Side-chain swaps in a nanobody against an RHS repeat protein

The target was an RHS repeat protein from Leptolyngbya sp. SIO1E4, possibly a single domain of it.

Target sequence: MFTRTEYTRDGRIKARIDERGNPTEYRYDAVGHLTEMIYADDTPNNLSDKPRMTVTYDAAGRRMAETDALGYTTRYLYEELGRVTETHFL

Starting nanobody: QVQLQESGGGLVQAGGSLRLSCAASGSNPLVFEMGWYRQAPGKQRELVAHSAGPPRINYADSVKGRFTISRDNAKNTVYLQMNSLKPEDTAVYYCNALALNSANELREYWGQGTQVTVSS

Here is the predicted structure of the unmutated complex.
């Protein structure tokens, strides 16, 4: 199978494996929210900072920001009814 | 709930071209991966082209040089440009996405499929 999905024991997606066997990894916090997507790396044995996207959440569990592998952050602001009122790119 | 809407399928003569589009919609989805799969009658669904994160793109060997995947992340839309079509490309083409839904659950989503038929 050229694309394979691996799961955590509780059924969340842990990794997506491409046809070359390179994983894109997904990491979660203790409450099960996705916090990182760590990209497959074409340079084997690179043990340092693999490129990744990160996601943070506010106290209500709503997505507050994501930061891409180049360090650019999109932030979300929420109005009283929980709708996104501002999205800041770059 | 994230929904995928495919378009662009149809009937085309061998050597022709088609462009498929697929848009992800829903309440504030964050899309991590998008791709195209296909399934011909009597065959297993197979990867055609896949894009994950910043431009990590994979193609099936059978389509390399003929098909091009691209994404418009602002529109949560993926495209498949299919050139030099062959009868062997005849299949139902499915859009796929891996995304956070409105409950911030990472889920895999599939479109309903669009038929591509390449006549000889």
């Amino acid at each position: 199978m050229f694309t394979r999905t691996e799961y955590t024991r509780d059924g969340r997606i842990k990794a997506r494996i491409d046809e070359r066997g390179n994983p894109t990894e997904y990491r979660y916090d203790a409450v099960g929210h996705l916090t990182e997507m760590i990209y497959a790396d074409d340079t084997p044995n690179n043990l340092s900072d693999k490129p990744r996207m990160t996601v943070t959440y506010d106290a209500a569990g709503r997505r507050m920001a994501e930061t891409d592998a180049l360090g650019y952050t999109t932030r979300y602001l929420y109005e009283e009814l929980g709708r996104v009122t501002e999205t800041h790119f770059l | 709930q994230v929904q995928l809407q495919e378009s662009g399928g149809g009937l085309v003569q061998a050597g022709g071209s088609l462009r498929l589009s697929c848009a992800a919609s829903g309440s504030n989805p964050l899309v991590f991966e998008m791709g195209w799969y296909r399934q011909a009658p009597g065959k297993q669904r197979e990867l055609v082209a896949h894009s994950a994160g910043p431009p990590r793109i994979n193609y099936a060997d059978s389509v390399k040089g003929r098909f091009t995947i691209s994404r418009d992340n602002a529109k949560n839309t993926v495209y498949l440009q299919m050139n030099s079509l062959k009868p062997e490309d005849t299949a139902v083409y499915y859009c796929n996405a891996l995304a956070l839904n409105s409950a911030n659950e990472l889920r895999e989503y599939w479109g309903q499929g669009t038929q591509v038929t390449v006549s000889s």

The site spanned strands and loops, where the target's Tyr26, Leu34, Met37 and Met53 offered nonpolar surface and its Arg16 and Arg63 offered charge and hydrogen bonds. Numbering is sequential along each chain, not by an antibody scheme. All structures and outcomes came from computational prediction, not from an assay. Each trial was compared with the parent, the best design so far, and its swaps were discarded unless noted as kept.

1. The binder swaps were Phe32→Trp, Leu100→Phe and Leu106→Ser. All three old residues touched target Leu34, and Phe32 also met target Tyr26, Met37 and Met53. Predicted affinity fell sharply. The nanobody could no longer be placed reliably, leaving no contacts to read. Crowding by larger rings or loss of the nonpolar leucine at 106 may have disrupted the patch.

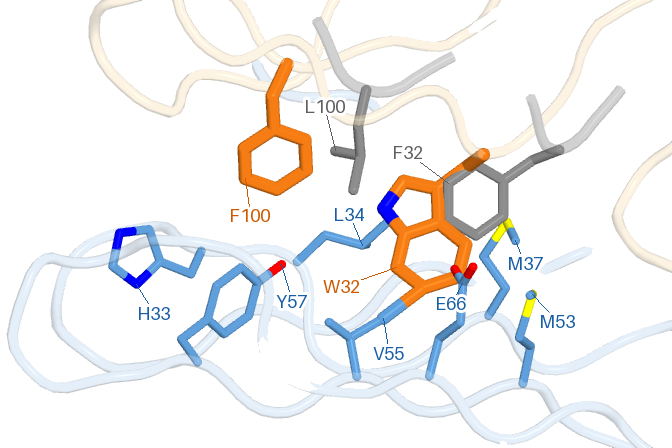
Phe32→Trp and Leu100→Phe, with old side chains in gray, new ones in orange and target residues, including Leu34, Met37 and Met53, in blue. Each close-up shows one of several predicted models, with close polar atoms joined by dashes; the description keeps to bonds found in a majority of the models.

2. Ala52→Gly, Asn96→Leu and Leu106→Phe came together. Binder Ala52 and Asn96 only grazed the target, while Leu106 lay against target Ile13, Tyr26 and Leu34. The design was predicted to bind worse. Phe106 kept those partners, but binder Phe32 and Leu98 both lost target Tyr26, suggesting that the ring disturbed its neighbours.

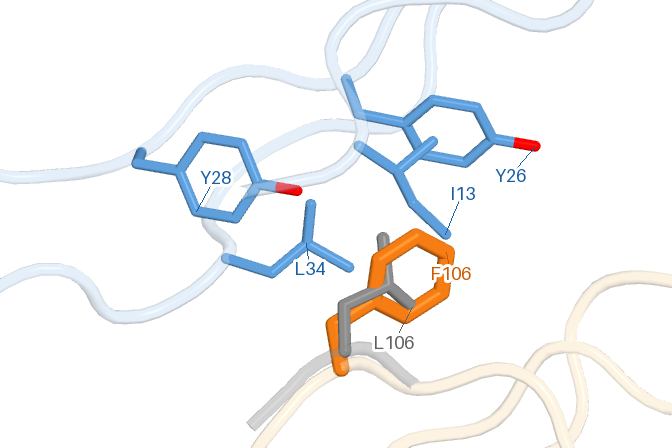
Leu106→Phe with target Ile13, Tyr26, Tyr28 and Leu34.

3. This trial combined Leu30→Tyr, Pro54→Val and Asn104→Gln. Binder Leu30 touched target Met53, Arg63 and Glu66, Pro54 touched target Tyr39, and Asn104 hydrogen-bonded to target Gly61 and Arg63. The modelled interface deteriorated greatly. Tyr30 retained only Arg63, Val54 had no lasting partner, and Gln104 moved to target His33. Binder Asn28 also lost its bonds to Arg63, so a looser hold on that arginine probably contributed.

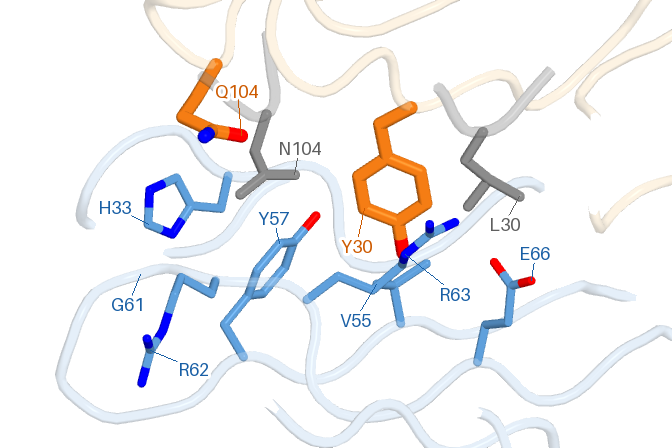
Leu30→Tyr and Asn104→Gln with target His33, Tyr57, Arg63 and Glu66.

4. The binder received Asn96→Asp, Leu98→Asp and Leu100→Met. Its Asn96 had brushed target Arg16, Leu98 had rested on target Arg16 and Tyr26, and Leu100 on target Leu34. The swaps were predicted to diminish binding severely. No dependable model of the complex emerged. Burying a carboxylate at 98 may have cost more than the nearby arginine could repay, though that swap was not tested alone.

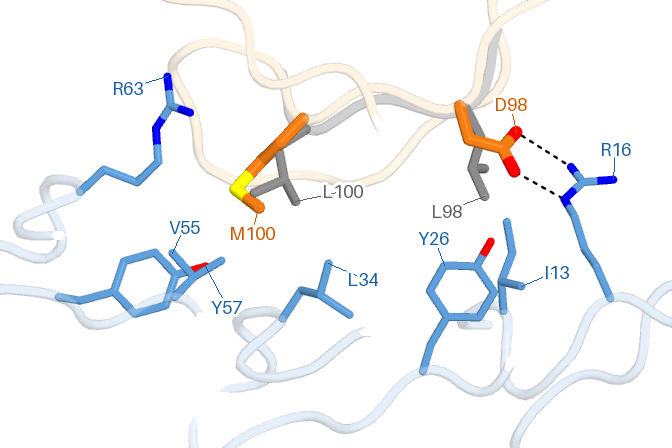
Leu100→Met and Leu98→Asp with target Arg16, Tyr26 and Leu34.

5. Next came Asn58→Ala, Asn104→Arg and Glu108→Val. Binder Asn58 skimmed target Asp18, Asn104 bonded to target Gly61 and Arg63, and Glu108 formed a salt bridge with target Arg16. The result was expected to be a weaker binder. The nanobody shifted, Arg104 turned to target His33, and the salt bridge disappeared. Repulsion from target Arg63 may have redirected the new arginine.

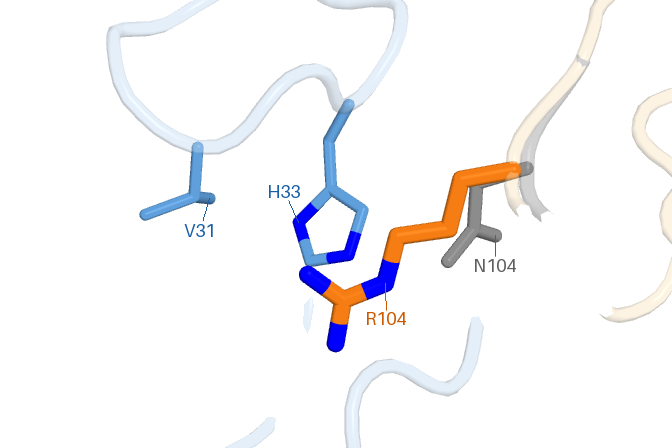
Asn104→Arg with target Val31 and His33, the old binder laid onto the new pose.

6. Gly53→Pro was paired with Leu98→Asn. Binder Gly53 scarcely reached target Tyr39, whereas Leu98 sat against target Arg16 and Tyr26. Predicted affinity fell steeply. Pro53 settled against Tyr39, but Asn98 hardly met either former partner, and binder Phe32 lost Tyr26. Together with trial 4, this suggested that position 98 needed a nonpolar side chain.

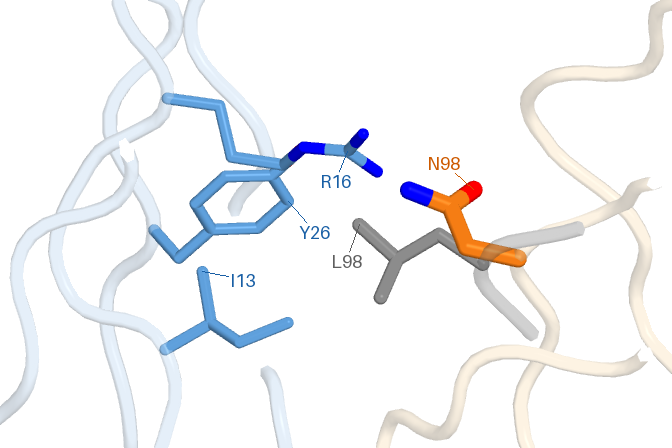
Leu98→Asn with target Ile13, Arg16 and Tyr26.

7. The swaps were Asn28→Glu, Phe32→Leu and Leu100→Phe. Binder Asn28 hydrogen-bonded to target Arg63, Phe32 covered the nonpolar patch, and Leu100 touched target Leu34. The design was predicted to bind far worse. Glu28 found no stable partner, and Phe100 stayed on Leu34. Leu32 reached target Met37 and Met53 but not Tyr26 or Leu34, so it was probably too small to span the patch.

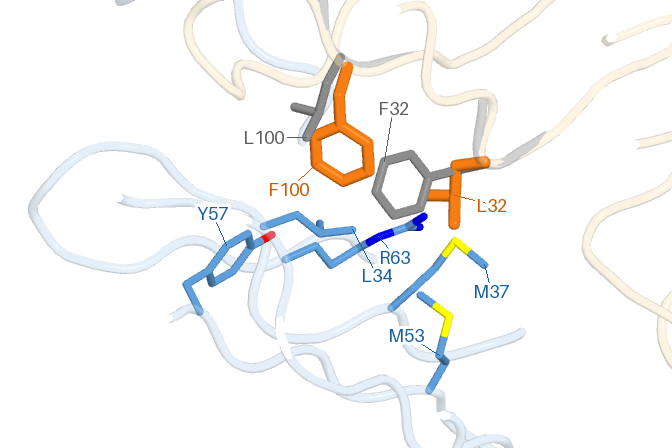
Phe32→Leu and Leu100→Phe with target Leu34, Met37 and Met53, the old binder laid onto the new pose.

8. This trial made Ala52→Trp, Arg56→Lys and Asn101→Asp. Binder Ala52 grazed target Met37 and Tyr39, Arg56 bonded to the backbone of target Ala40, and Asn101 had no regular contact. The modelled interface improved, and the design was kept as the parent. Trp52 spread over target Thr3, Arg16 and Asp18, Lys56 formed a salt bridge with Asp18, and Asp101 just reached target Arg63. The added CDR2 contacts were the likeliest reason.

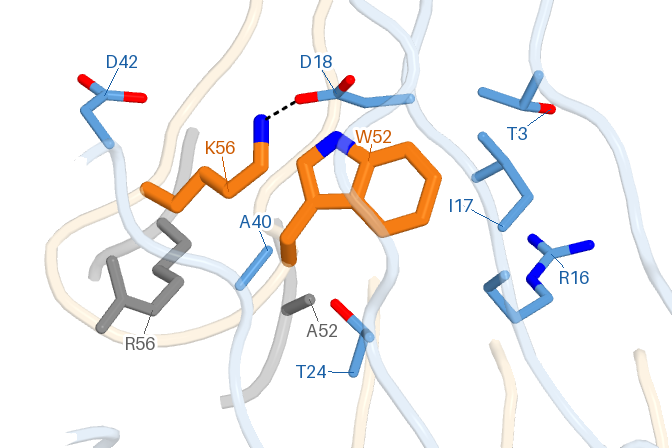
Arg56→Lys and Ala52→Trp with target Thr3, Arg16, Asp18 and Ala40.

9. Asn28→Tyr, Pro54→Tyr and Asn104→Gly followed. In the parent, Asn28 touched target Arg63, Tyr76, Tyr78 and Val84, Pro54 had no lasting partner, and Asn104 met target Tyr57 and Gly61. Predicted affinity rose, and all three swaps were kept. Binder Tyr28 hydrogen-bonded to the backbone of target Val84, Tyr54 bonded to target Asp18, and Gly104 paired backbone to backbone with target Leu34. Binder Lys56 now formed its salt bridge with target Glu19. Any of these new bonds could have contributed.

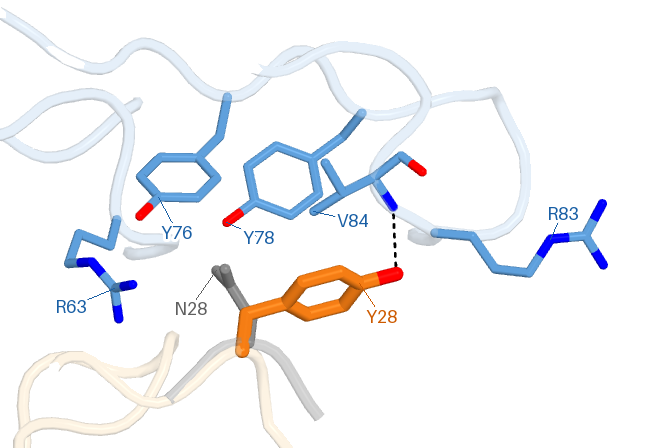
Asn28→Tyr with target Arg63, Tyr76, Tyr78 and Val84.

10. Tyr28→Asn, Trp52→Ala and Gly104→Asn restored three starting residues. Binder Tyr28 had held target Arg63 and Val84, Trp52 had covered target Thr3 and Arg16 through Asp18, and Gly104 had bonded to target Leu34. The design was expected to be a much weaker binder. The nanobody moved, Ala52 met target Tyr39, and Asn104 regained its original bonds, while binder Tyr54 and Lys56 lost their bonds to target Asp18 and Glu19. The tryptophan may have been positioning CDR2.

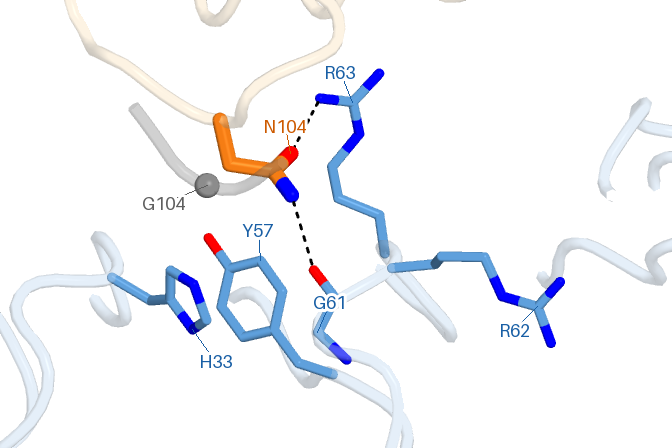
Gly104→Asn with target Tyr57, Gly61 and Arg63.

11. The same binder positions received Tyr28→Phe, Trp52→Thr and Gly104→Phe, replacing the partners of target Val84, Arg16 and Leu34, respectively. The modelled interface deteriorated badly. In a shifted pose, Phe28 was disengaged, Thr52 sat on target Met37 and Tyr39, and Phe104 touched target His33, Tyr57, Arg62 and Arg63. That new packing apparently could not offset the losses, which included binder Tyr54's bond to target Asp18.

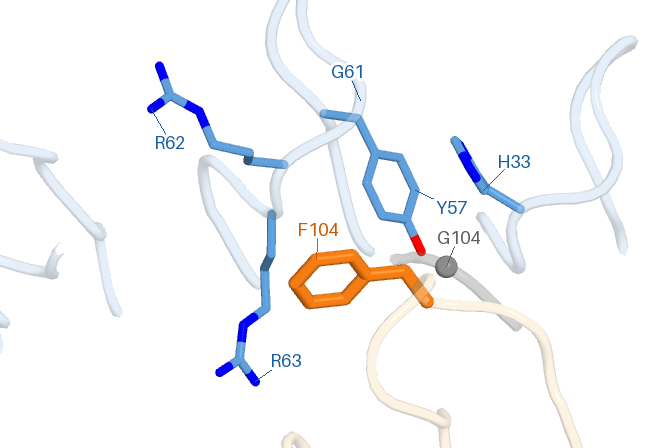
Gly104→Phe with target His33, Tyr57, Arg62 and Arg63.

12. Leu30→Thr was combined with Leu106→Phe. Binder Leu30 lay on target Met53 and Glu66, and Leu106 on target Ile13 and Tyr26. The pair was predicted to diminish binding. Thr30 hydrogen-bonded to target Arg63 and Glu66, while Phe106 left Ile13 and reached target Tyr28 and Leu34. As in trial 2, binder Phe32 lost target Tyr26, again suggesting that a ring at 106 crowded the patch.

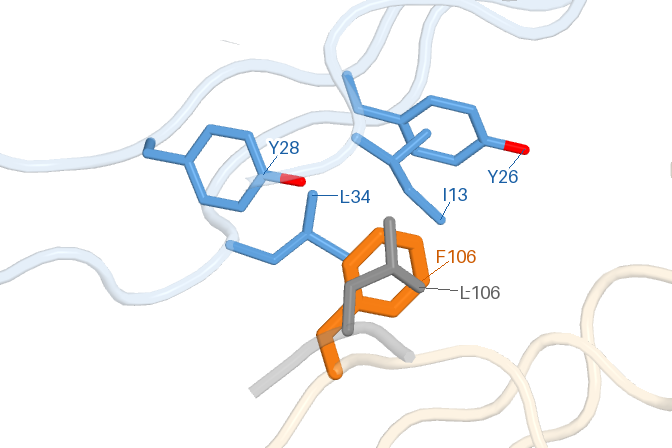
Leu106→Phe among target Ile13, Tyr26, Tyr28 and Leu34.

13. The swaps were Trp52→Asp, Lys56→Tyr and Ala103→His. Binder Trp52 covered target Thr3 and Arg16 through Asp18, Lys56 paired with target Glu19, and Ala103 brushed target His33, Tyr57 and Gly61. Predicted affinity fell. Asp52 touched only target Phe2 and Tyr56 made no lasting contact, although His103 reached target His33 and Arg62. A more negative CDR2 without the indole probably suited the target's Asp18 and Glu19 poorly.

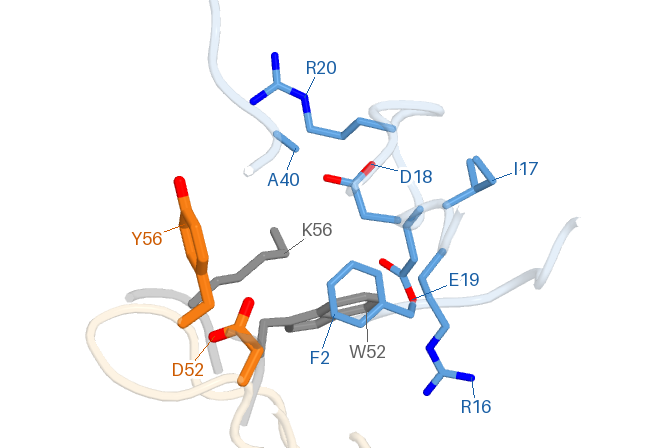
Trp52→Asp and Lys56→Tyr with target Phe2, Arg16, Asp18 and Glu19.

14. Glu33→Asp and Asp101→Glu changed the lengths of two binder acids. Glu33 formed a salt bridge with target Arg16, and the backbone of Asp101 bonded to target Arg63. The design was predicted to bind worse. Glu101 kept the backbone bond, but Asp33 hardly reached Arg16, which paired with binder Glu108 instead. Aspartate was probably too short for position 33.

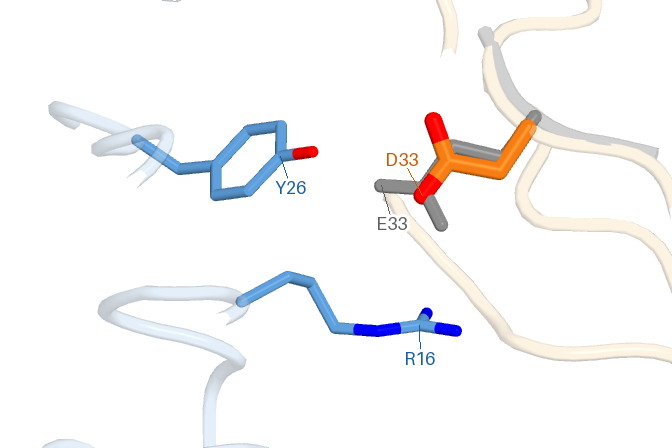
Glu33→Asp with target Arg16 and Tyr26.

15. Gly53→Pro was tried with Glu108→Ile. Binder Gly53 skimmed target Met37 and Tyr39, and Glu108 had no consistent partner in this parent. The swaps were predicted to boost binding and were kept. Pro53 fitted against Met37 and Tyr39, and Ile108 against target Ile13, plausibly burying more nonpolar surface. Proline's acceptance here pointed to Leu98→Asn as the problem in trial 6, although the parents differed.

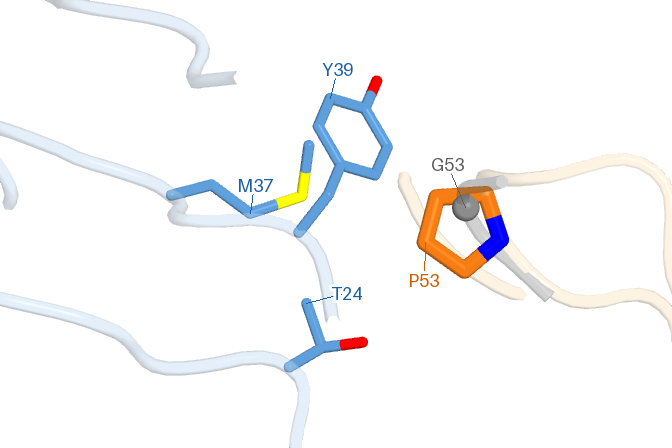
Gly53→Pro with target Thr24, Met37 and Tyr39.

16. Gly104→Pro accompanied Leu106→Asn. Binder Gly104 bonded to the backbone of target Leu34, and Leu106 rested on target Ile13 and Tyr26. The modelled interface deteriorated. Pro104 kept the backbone bond, while Asn106 abandoned both partners for target Tyr28 and Leu34. Binder Leu100 and Ser102 lost backbone bonds to target Arg63. A stiffer CDR3, a polar residue at 106, or both may have been responsible.

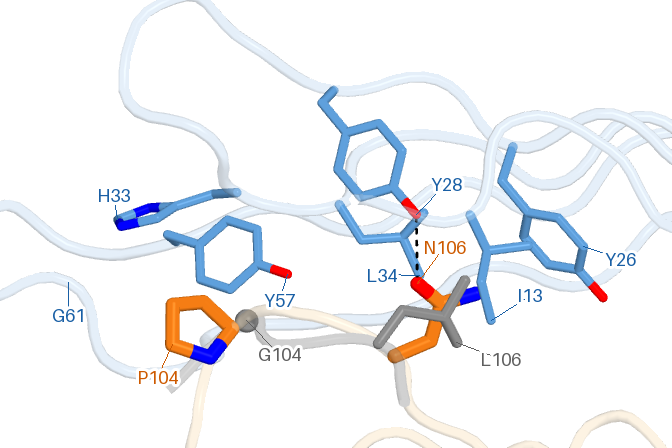
Gly104→Pro and Leu106→Asn with target Ile13, Tyr26, Tyr28, His33 and Leu34.

The best design came from trial 15 and carried the swaps of trials 8, 9 and 15. It was predicted to bind far better than the starting nanobody, with a confidently modelled interface.

Final nanobody: QVQLQESGGGLVQAGGSLRLSCAASGSYPLVFEMGWYRQAPGKQRELVAHSWPYPKINYADSVKGRFTISRDNAKNTVYLQMNSLKPEDTAVYYCNALALDSAGELRIYWGQGTQVTVSS

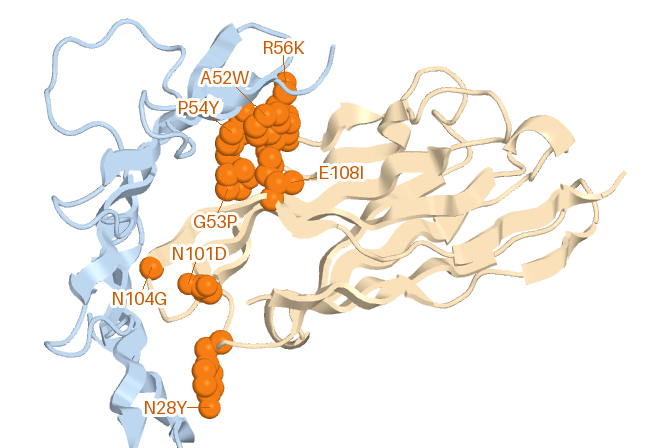
The whole final complex, with the target in pale blue, the binder in pale orange and side chains that differ from the start as orange spheres.

Because swaps always came in groups, the preferences at single positions remained inferences. The predictions favored a nonpolar binder core of Phe32, Leu98, Leu100 and Leu106 over the target's Ile13, Tyr26, Leu34, Met37 and Met53, extended by binder Pro53 and Ile108. They favored a glutamate at binder position 33, long enough to reach target Arg16. In CDR2 they favored a large aromatic at 52, a hydrogen-bonding tyrosine at 54 and a lysine at 56, all facing target Arg16 through Glu19. Elsewhere they favored binder Tyr28 against target Val84, and a CDR3 with glycine at 104 whose backbone bonded to target Leu34 and Arg63.

The predictions disfavored designs with polar residues at binder positions 98 or 106, phenylalanine at 100 or 106, a replacement for Phe32, or a small residue in place of Trp52. New contacts at a swapped position often came with lower predicted affinity when neighbouring residues lost their hold on target Tyr26 or Arg63.